# Tuning a minibinder against an Algoriphagus lipocalin-like protein

The starting design was an 85-residue minibinder set against a lipocalin-like domain-containing protein from Algoriphagus. All structures and binding changes described here were predicted by computation, and none was observed in an experiment.

Target sequence: MKTVLLTFLFFLCYTLTFGQKLLGNWEWIENTEERSFRVTLFQDQDKSSSKSLIKGIHCGEYYNRGRVDCASTTSMILKPGELPNSWTGSINSNFSGETSKIRVTYIPDKDQLSWEIINPSGQFYFPHDAILKRENSL

Starting binder: SIAELAEQGEEAFEYFKANGFLKFDDPEQEELAMKIAKEIAQPGALEKIKAYVAKYPKGSSERNALKDFVYDLAKLPGVKINLSQ

In silico complex, binder last:
């Protein structure tokens, strides 16, 4: 009984902590003039929905901004994955209009995200995989 | 045919390089991209191309450049390469 209760409490703390940790502004750790990528992840308390989904807006700029794939409105939706620190969902390219399937994993040791496209679709200009760090504020 | 697709892959490589869509600062990366272009339609290409891509760390800019090129080549009719796993 103690072991079951402790396991349950640990699971609750784990899921609540990592869900909140996704929120904010993230950028590719290997950003360059040639390729850059950033995402903003947020949670709106949507009045039309009782769900707290993690939503996002992305911006990829490739080839010294010769190819730009940036959203002005919500382009990403994430839901909890099968693992506690994993989220799966979608990203819609502003370049092609096609939607790709993604996985985002929170890395608690470094406060970073692992970004992966797990089902690419259409032409896009953002990475197939990346490690994202928190964007430095002013 | 396999030979025709390899020729198209090499033409795509030269076009993308000449236009700055494939910028390789590393001669080994450029060599790997050309190997990918030549081999994209061959039997067993998937495992070889995975090995070429894996020479660079996950999430690196170099690995993504190779993955971008493979993804572009996979749009050629008859190419059935999917690196997503």
């Amino acid at each position: 009984m103690k072991t079951v209760l402790l396991t349950f409490l640990f699971f609750l703390c784990y899921t609540l902590t990592f869900g909140q940790k996704l929120l904010g502004n993230w950028e590719w750790i290997e950003n360059t003039e040639e390729r850059s990528f950033r995402v903003t992840l947020f949670q709106d308390q949507d009045k039309s929905s009782s769900k707290s989904l993690i939503k996002g807006i992305h911006c990829g700029e490739y080839y010294n901004r010769g190819r730009v794939d940036c959203a002005s409105t919500t382009s990403m939706i994430l839901k909890p994955g099968e693992l506690p620190n994993s989220w799966t969902g979608s990203i819609n390219s502003n370049f092609s209009g096609e939607t790709s399937k993604i996985r985002v994993t929170y890395i608690p040791d470094k406060d970073q995200l692992s970004w992966e496209i797990i089902n690419p679709s259409g032409q896009f200009y953002f990475p197939h995989d990346a490690i994202l760090k928190r964007e430095n504020s002013l | 045919s396999i030979a025709e697709l390899a020729e198209q892959g090499e033409e795509a490589f030269e076009y993308f390089k000449a236009n700055g869509f494939l910028k390789f600062d590393d001669p080994e990366q450029e060599e790997l991209a050309m190997k990918i272009a030549k081999e994209i339609a061959q039997p067993g290409a998937l495992e070889k191309i995975k090995a070429y891509v894996a020479k660079y760390p996950k999430g690196s800019s170099e690995r993504n450049a190779l993955k971008d090129f493979v993804y572009d080549l996979a749009k050629l009719p008859g190419v059935k390469i999917n690196l997503s796993q």

The binder sat mainly on its fourth helix. There, Asn64 rested against target Trp28 and Pro127, Lys67 and Asp68 formed salt bridges with target Asp129 and Arg35 respectively, and Tyr71 lay along the target's stretch from Pro120 to His128. In the binder's loops, Phe21 touched target Tyr63, Lys23 paired with target Glu34, and Lys58 paired with target Glu116.

Each variant was built from the best design so far, called the parent, and compared with it. Residues belong to the binder unless marked as the target's.

Variant 1. Lys23Leu + Arg63Ile, when placed in the parent, shifted predicted binding sharply for the worse. Lys23 had formed a salt bridge with target Glu34, while Arg63 in the fourth helix had only grazed target Asp129. The variant could not be placed reliably on the target, so its contacts were unknown. Removing two positive charges near acidic residues may have been responsible, and the starting design remained the parent.

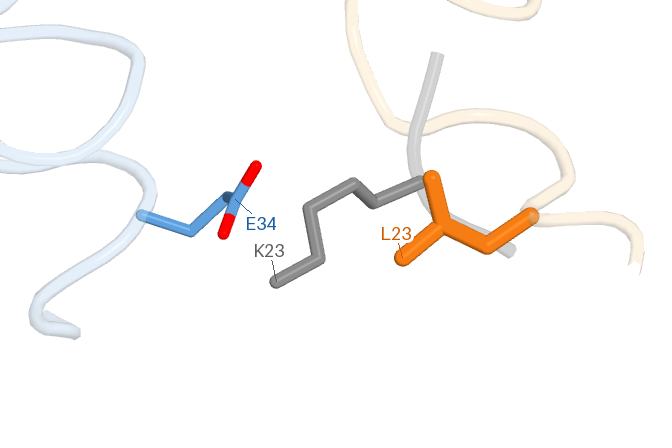
Lys23Leu near target Glu34, with the variant laid onto the parent's pose, the old side chain in gray, the new one in orange and the target residue in blue. In every panel, a dashed line is a polar contact in that particular model; only those that persist from model to model count as bonds in the text.

Variant 2. The binder with Phe21Lys was expected to bind more avidly than the parent. The phenylalanine had leaned on target Tyr63, whereas the lysine found no lasting partner. Elsewhere, Arg63 gained a salt bridge to target Asp129, and both Arg63 and Lys67 packed against that residue, while Asp68 lost its bonds to target Arg35 and His128. The benefit therefore seemed indirect, perhaps a resettling of the fourth helix. This variant became the parent.

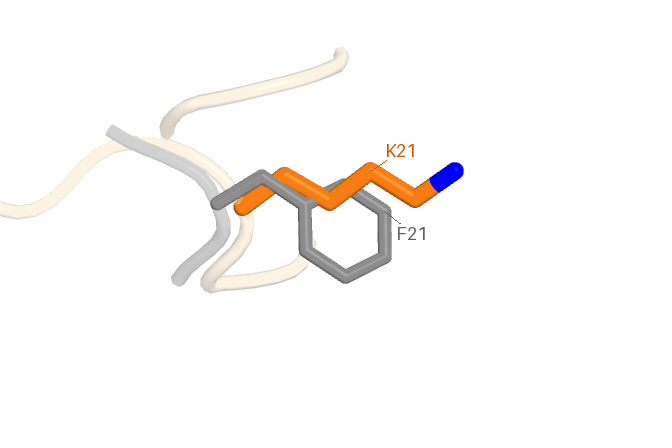
Phe21Lys, with the old binder laid onto the new pose and no target residue close enough to draw.

Variant 3. With Lys58Phe + Ser61Leu, predicted affinity improved. Loop position 58 gave up its salt bridge to target Glu116 but escaped the like charge of target Arg103, and the new ring lay across target Glu116, Asp129 and Ile131. In the fourth helix, Ser61 had merely brushed target Glu30, whereas leucine packed against target Trp28, Glu30 and Arg35 and made a backbone hydrogen bond to that glutamate. Both side chains plausibly buried more surface, though their contributions could not be separated. Both were carried forward.

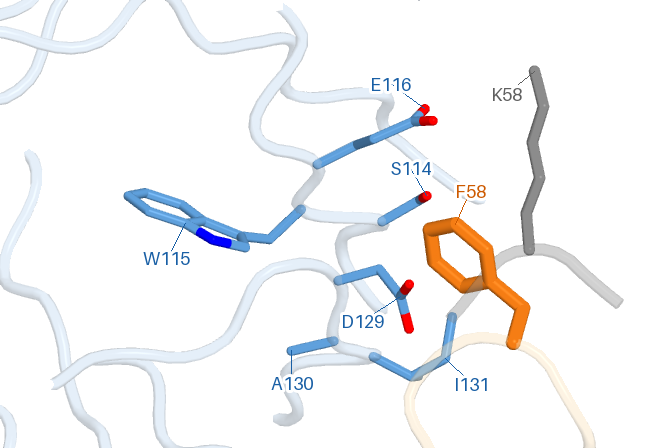
Lys58Phe beside target Ser114, Glu116, Asp129 and Ile131.

Variant 4. Lys17Arg + Met34Asn weakened computed affinity. These positions, in the first and second helices, had no stable contact with the target before or after. Tyr71 gained a hydrogen bond to the backbone of target Ser121, but Lys23 lost its salt bridge and Lys21 lost an apparently marginal contact with target Tyr63. The contacts offered no clear explanation, although asparagine is a poor helix former and may have unsettled the binder's fold. The parent was kept.

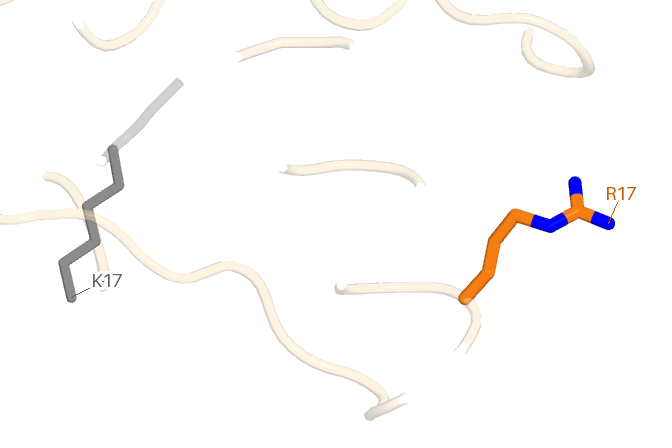
Lys17Arg, with the old binder laid onto the new pose and no target residue within drawing range.

Variant 5. Placing Phe58Val + Leu61Arg in the parent caused a large unfavorable shift in modelled binding. Of the target residues under the ring, Val58 reached only Asp129. Arg61 kept the packing against target Trp28 and Glu30, exchanged target Arg35 for Thr32, and formed a salt bridge with that glutamate, while Lys23 lost its own bridge. The new charge pair apparently could not make up for the lost packing, and neither mutation was retained.

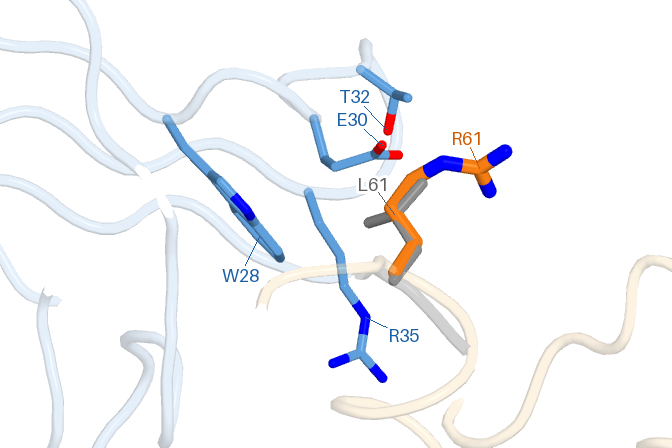
Leu61Arg among target Trp28, Glu30, Thr32 and Arg35.

Variant 6. The binder with Arg63His + Tyr71Met was predicted to bind far less avidly than the parent. Arg63 had paired with target Asp129. Tyr71 had covered target Pro120, Gly122, Phe124 and His128 and hydrogen-bonded to the glycine's backbone. No trustworthy pose emerged for the variant. Histidine is shorter than arginine and mostly neutral, and methionine has neither ring nor hydroxyl, so the fourth helix may have lost two anchors at once. The parent stood.

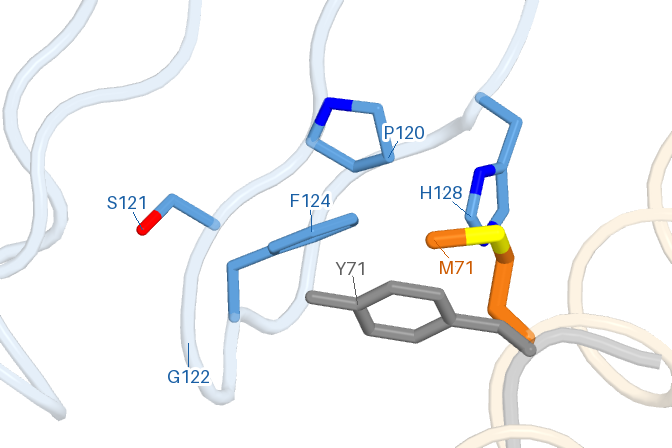
Tyr71Met laid onto the parent's pose, near target Pro120, Gly122, Phe124 and His128.

Variant 7. With Lys23Val + Lys75Ile, computed affinity worsened. Lys23 had bridged to target Glu34, and Lys75, late in the fourth helix, had hydrogen-bonded to target Gln123. Their replacements scarcely reached those partners, and Leu61 lost its backbone bond to target Glu30. Hydrocarbon side chains cannot make such polar interactions, which may explain the decline. Both mutations were dropped.

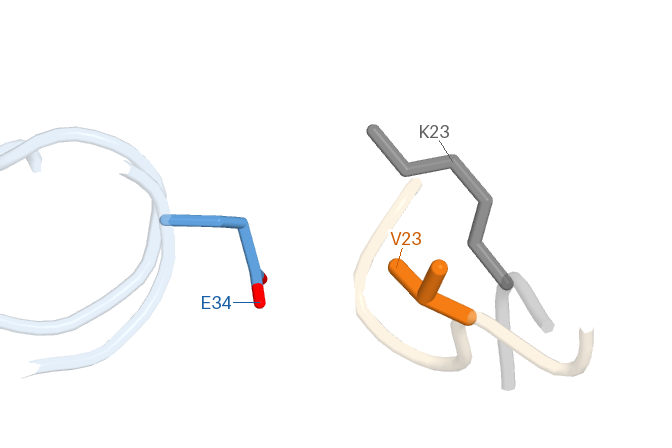
Lys23Val next to target Glu34.

Variant 8. Pro77Leu + Lys80Asp improved predicted affinity. Neither position 77, at the end of the fourth helix, nor position 80, in the following loop, held a steady target contact in either design. However, Asn82 gained a hydrogen bond to the backbone of target Ile118, suggesting that the binder's tail had found a better path. The Lys21 contact with target Tyr63, the Lys23 salt bridge and the Leu61 backbone bond all disappeared, so none seemed essential. This variant became the parent.

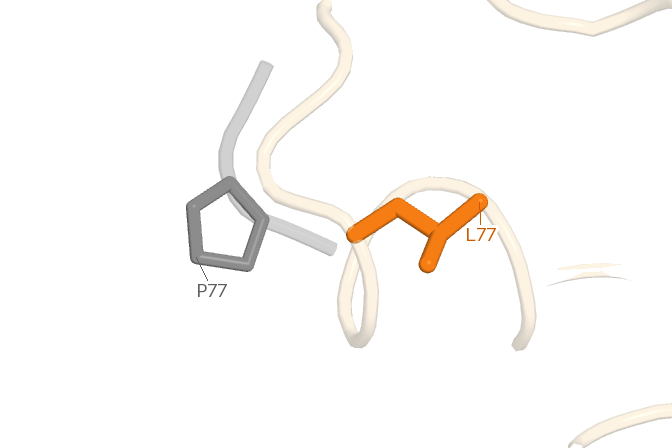
Pro77Leu, with no target residue near enough to be shown.

Variant 9. Phe58Pro + Asn82Ser, when introduced into the new parent, greatly reduced predicted binding. Phe58 had spanned target Ser114, Glu116, Asp129 and Ile131, but proline only skimmed the last two. Ser82 preserved the hydrogen bond to the backbone of target Ile118. Leu61 also lost touch with target Arg35, and Ser84 lost a bond to the backbone of target Ile117. The contacts pointed toward the missing ring without isolating it as the cause, and the parent was retained.

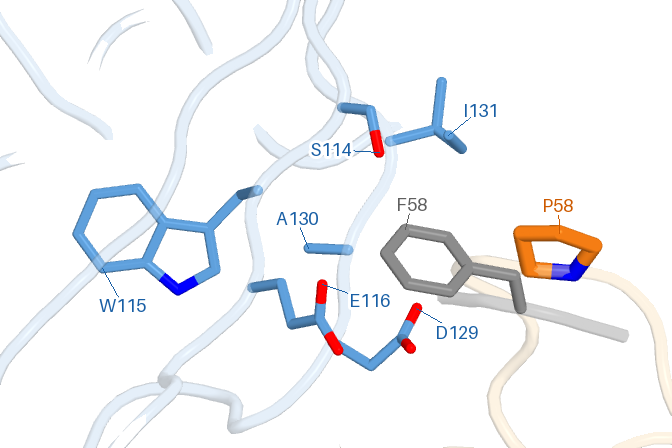
Phe58Pro facing target Ser114, Glu116, Asp129 and Ile131.

Variant 10. The binder with Arg63Pro + Ser84Arg was expected to bind much less avidly than the parent. Arg63 had formed a salt bridge with target Asp129, while Ser84 in the tail had bonded to the backbone of target Ile117 and rested on target Ile118. The variant's placement was too uncertain to give contacts. Proline removed a charge and may have distorted the helix, and arginine may have been too bulky for the tail's seat. Neither was kept.

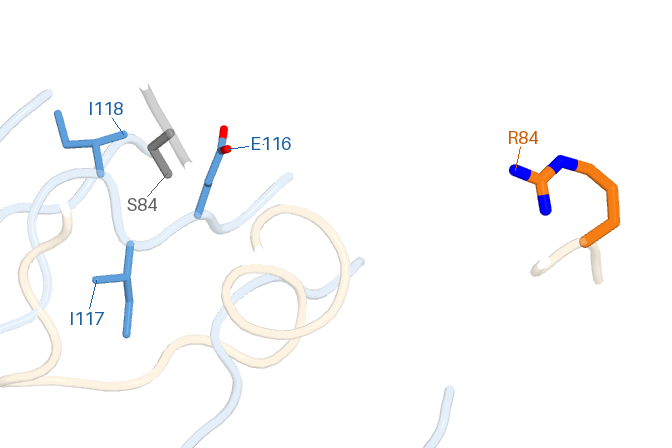
Ser84Arg laid onto the parent's pose, beside target Glu116, Ile117 and Ile118.

Variant 11. With Leu61Val, modelled affinity was roughly maintained. Like leucine, valine packed against target Trp28 and Glu30. It no longer reached target Arg35, but it recovered the backbone hydrogen bond to target Glu30. A smaller hydrophobic side chain thus appeared sufficient here. With no clear gain, leucine stayed.

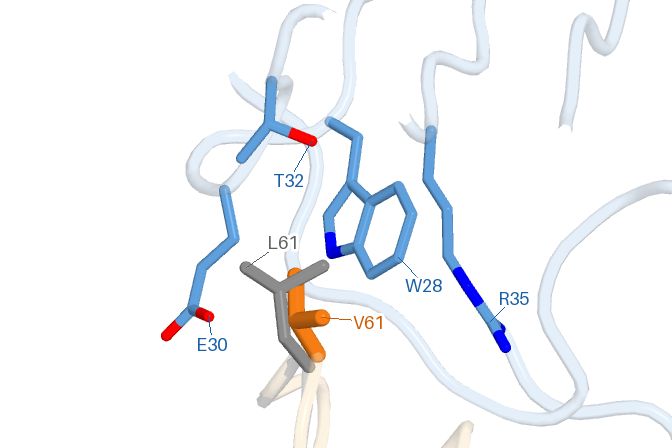
Leu61Val with target Trp28, Glu30, Thr32 and Arg35.

Variant 12. Tyr71Leu weakened predicted affinity. In this parent, the tyrosine lay against target Pro120 and His128, whereas leucine made only glancing contact with the histidine. Asn82 also lost its bond to target Ile118. As a single mutation, this one showed that position 71 mattered in the model, probably because a long, flat ring suits the faces of proline and histidine better than a branched chain does. Tyrosine was kept.

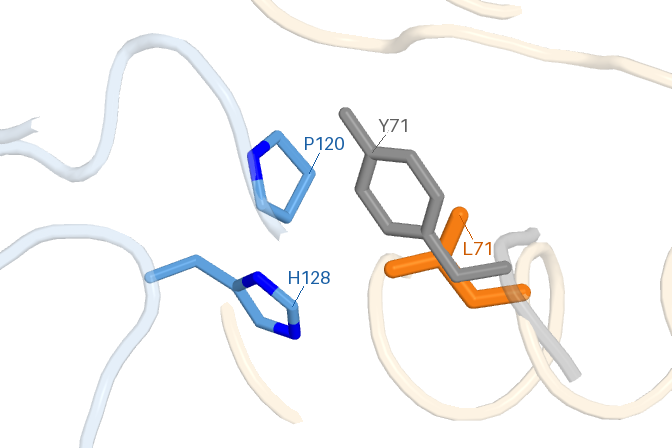
Tyr71Leu near target Pro120 and His128.

Variant 13. Phe58Pro + Lys67Thr, when placed in the parent, shifted computed binding steeply downward. Proline again traded the ring's broad packing for faint contact with target Asp129 and Ile131. In the fourth helix, Thr67 still touched target His128 but could not replace the lysine's salt bridge to target Asp129, and the Asn82 hydrogen bond also went. Loosening two contacts around the same aspartate plausibly contributed, and the parent was unchanged.

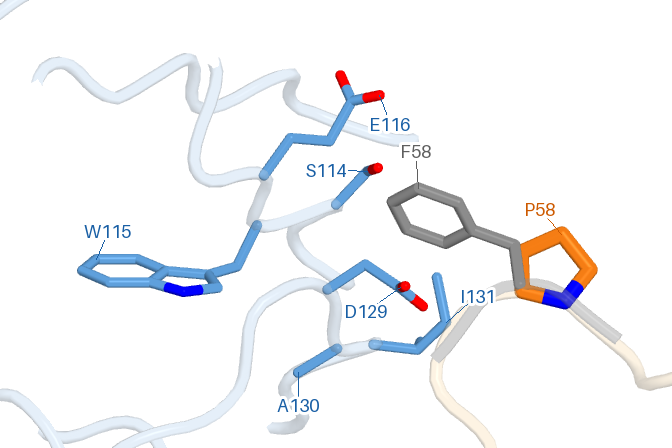
Phe58Pro with target Ser114 to Glu116 and Asp129 to Ile131.

Variant 14. The binder with Asp68Glu was predicted to bind about as avidly as the parent. By this stage, Asp68 in the fourth helix again had its salt bridge to target Arg35 and its hydrogen bond to target His128. The longer glutamate kept only the salt bridge, suggesting that the hydrogen bond was dispensable and that either acid could serve. Aspartate remained.

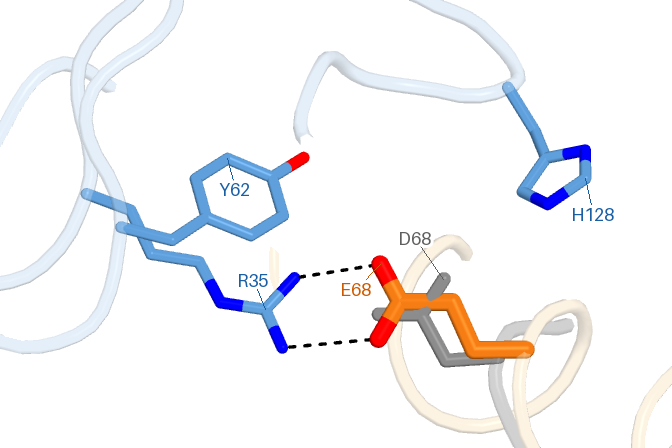
Asp68Glu beside target Arg35, Tyr62 and His128.

Variant 15. With Lys23Glu + Phe58Met, predicted affinity worsened. Loop position 23 had no persistent target contact with either charge. Met58 touched target Asp129 but gave up target Ser114, Glu116 and Ile131, while the Ser84 hydrogen bond moved from the backbone of target Ile117 to that of Ile118. A flexible chain seemed a poor substitute for the ring, although longer-range repulsion between Glu23 and target Glu34 could not be excluded. The variant was set aside.

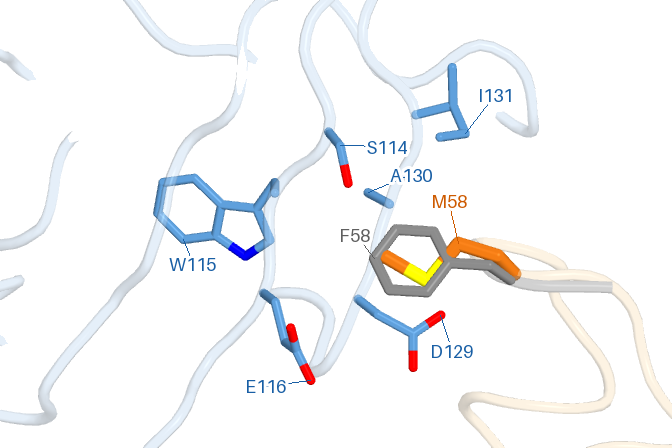
Phe58Met opposite target Ser114, Glu116, Asp129 and Ile131.

Variant 16. Phe58His + Lys67Tyr greatly weakened modelled affinity. His58 kept the packing against target Glu116, Asp129 and Ile131 and formed hydrogen bonds to target Ser114 and the backbone of target Ala130. Tyr67 stayed against target His128 but lacked the salt bridge to target Asp129, and Asp68 and Asn82 each lost a hydrogen bond. The missing charge was a plausible cause, as was the cost of burying a more polar ring at position 58. The parent was kept.

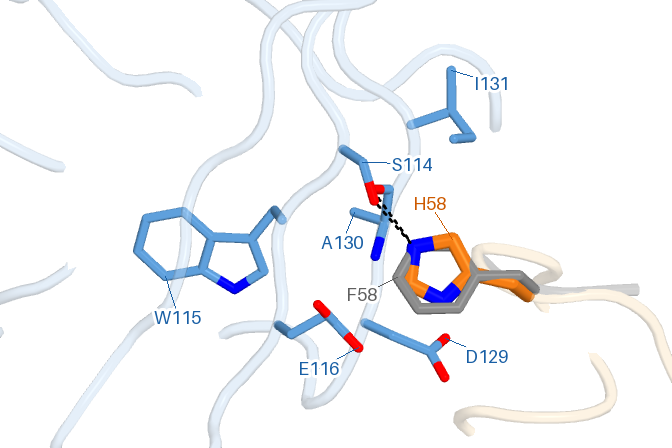
Phe58His among target Ser114, Glu116, Asp129, Ala130 and Ile131.

The best design overall was variant 8, which carried Phe21Lys + Lys58Phe + Ser61Leu + Pro77Leu + Lys80Asp. It was predicted to bind far better than the starting design, and its interface was modelled with confidence.

Final binder: SIAELAEQGEEAFEYFKANGKLKFDDPEQEELAMKIAKEIAQPGALEKIKAYVAKYPFGSLERNALKDFVYDLAKLLGVDINLSQ

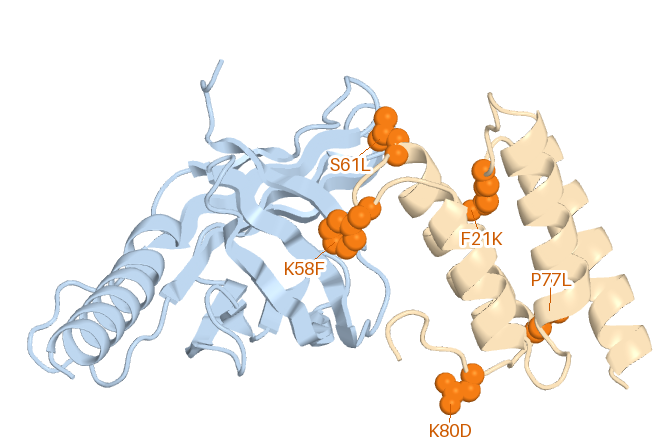
The whole final complex, with the target in pale blue, the binder in pale orange and the side chains that differ from the start as orange spheres.

For this target, the predictions favored an interface carried by the fourth helix and the loop before it. They favored phenylalanine at 58 over the target strands bearing Glu116 and Ile131, leucine or valine at 61 against target Trp28, and tyrosine at 71 against target Pro120 and His128. Matching charges accompanied this packing, with Arg63 and Lys67 facing target Asp129 and either acid at 68 facing target Arg35. Gly59 and Asn64 supplied hydrogen bonds but were never varied, and small polar residues at 82 and 84 held the tail against the target's backbone. Mutations away from direct contact, at 21 and jointly at 77 and 80, also helped predicted binding.

The predictions argued against giving up the ring at 71 and against variants that replaced Phe58 or removed the positive charge at 63 or 67, although those three positions were only ever changed alongside another. Overall, they favored keeping broad aromatic packing together with the charge pairs around target Asp129, even over alternatives that offered a new salt bridge or extra hydrogen bonds.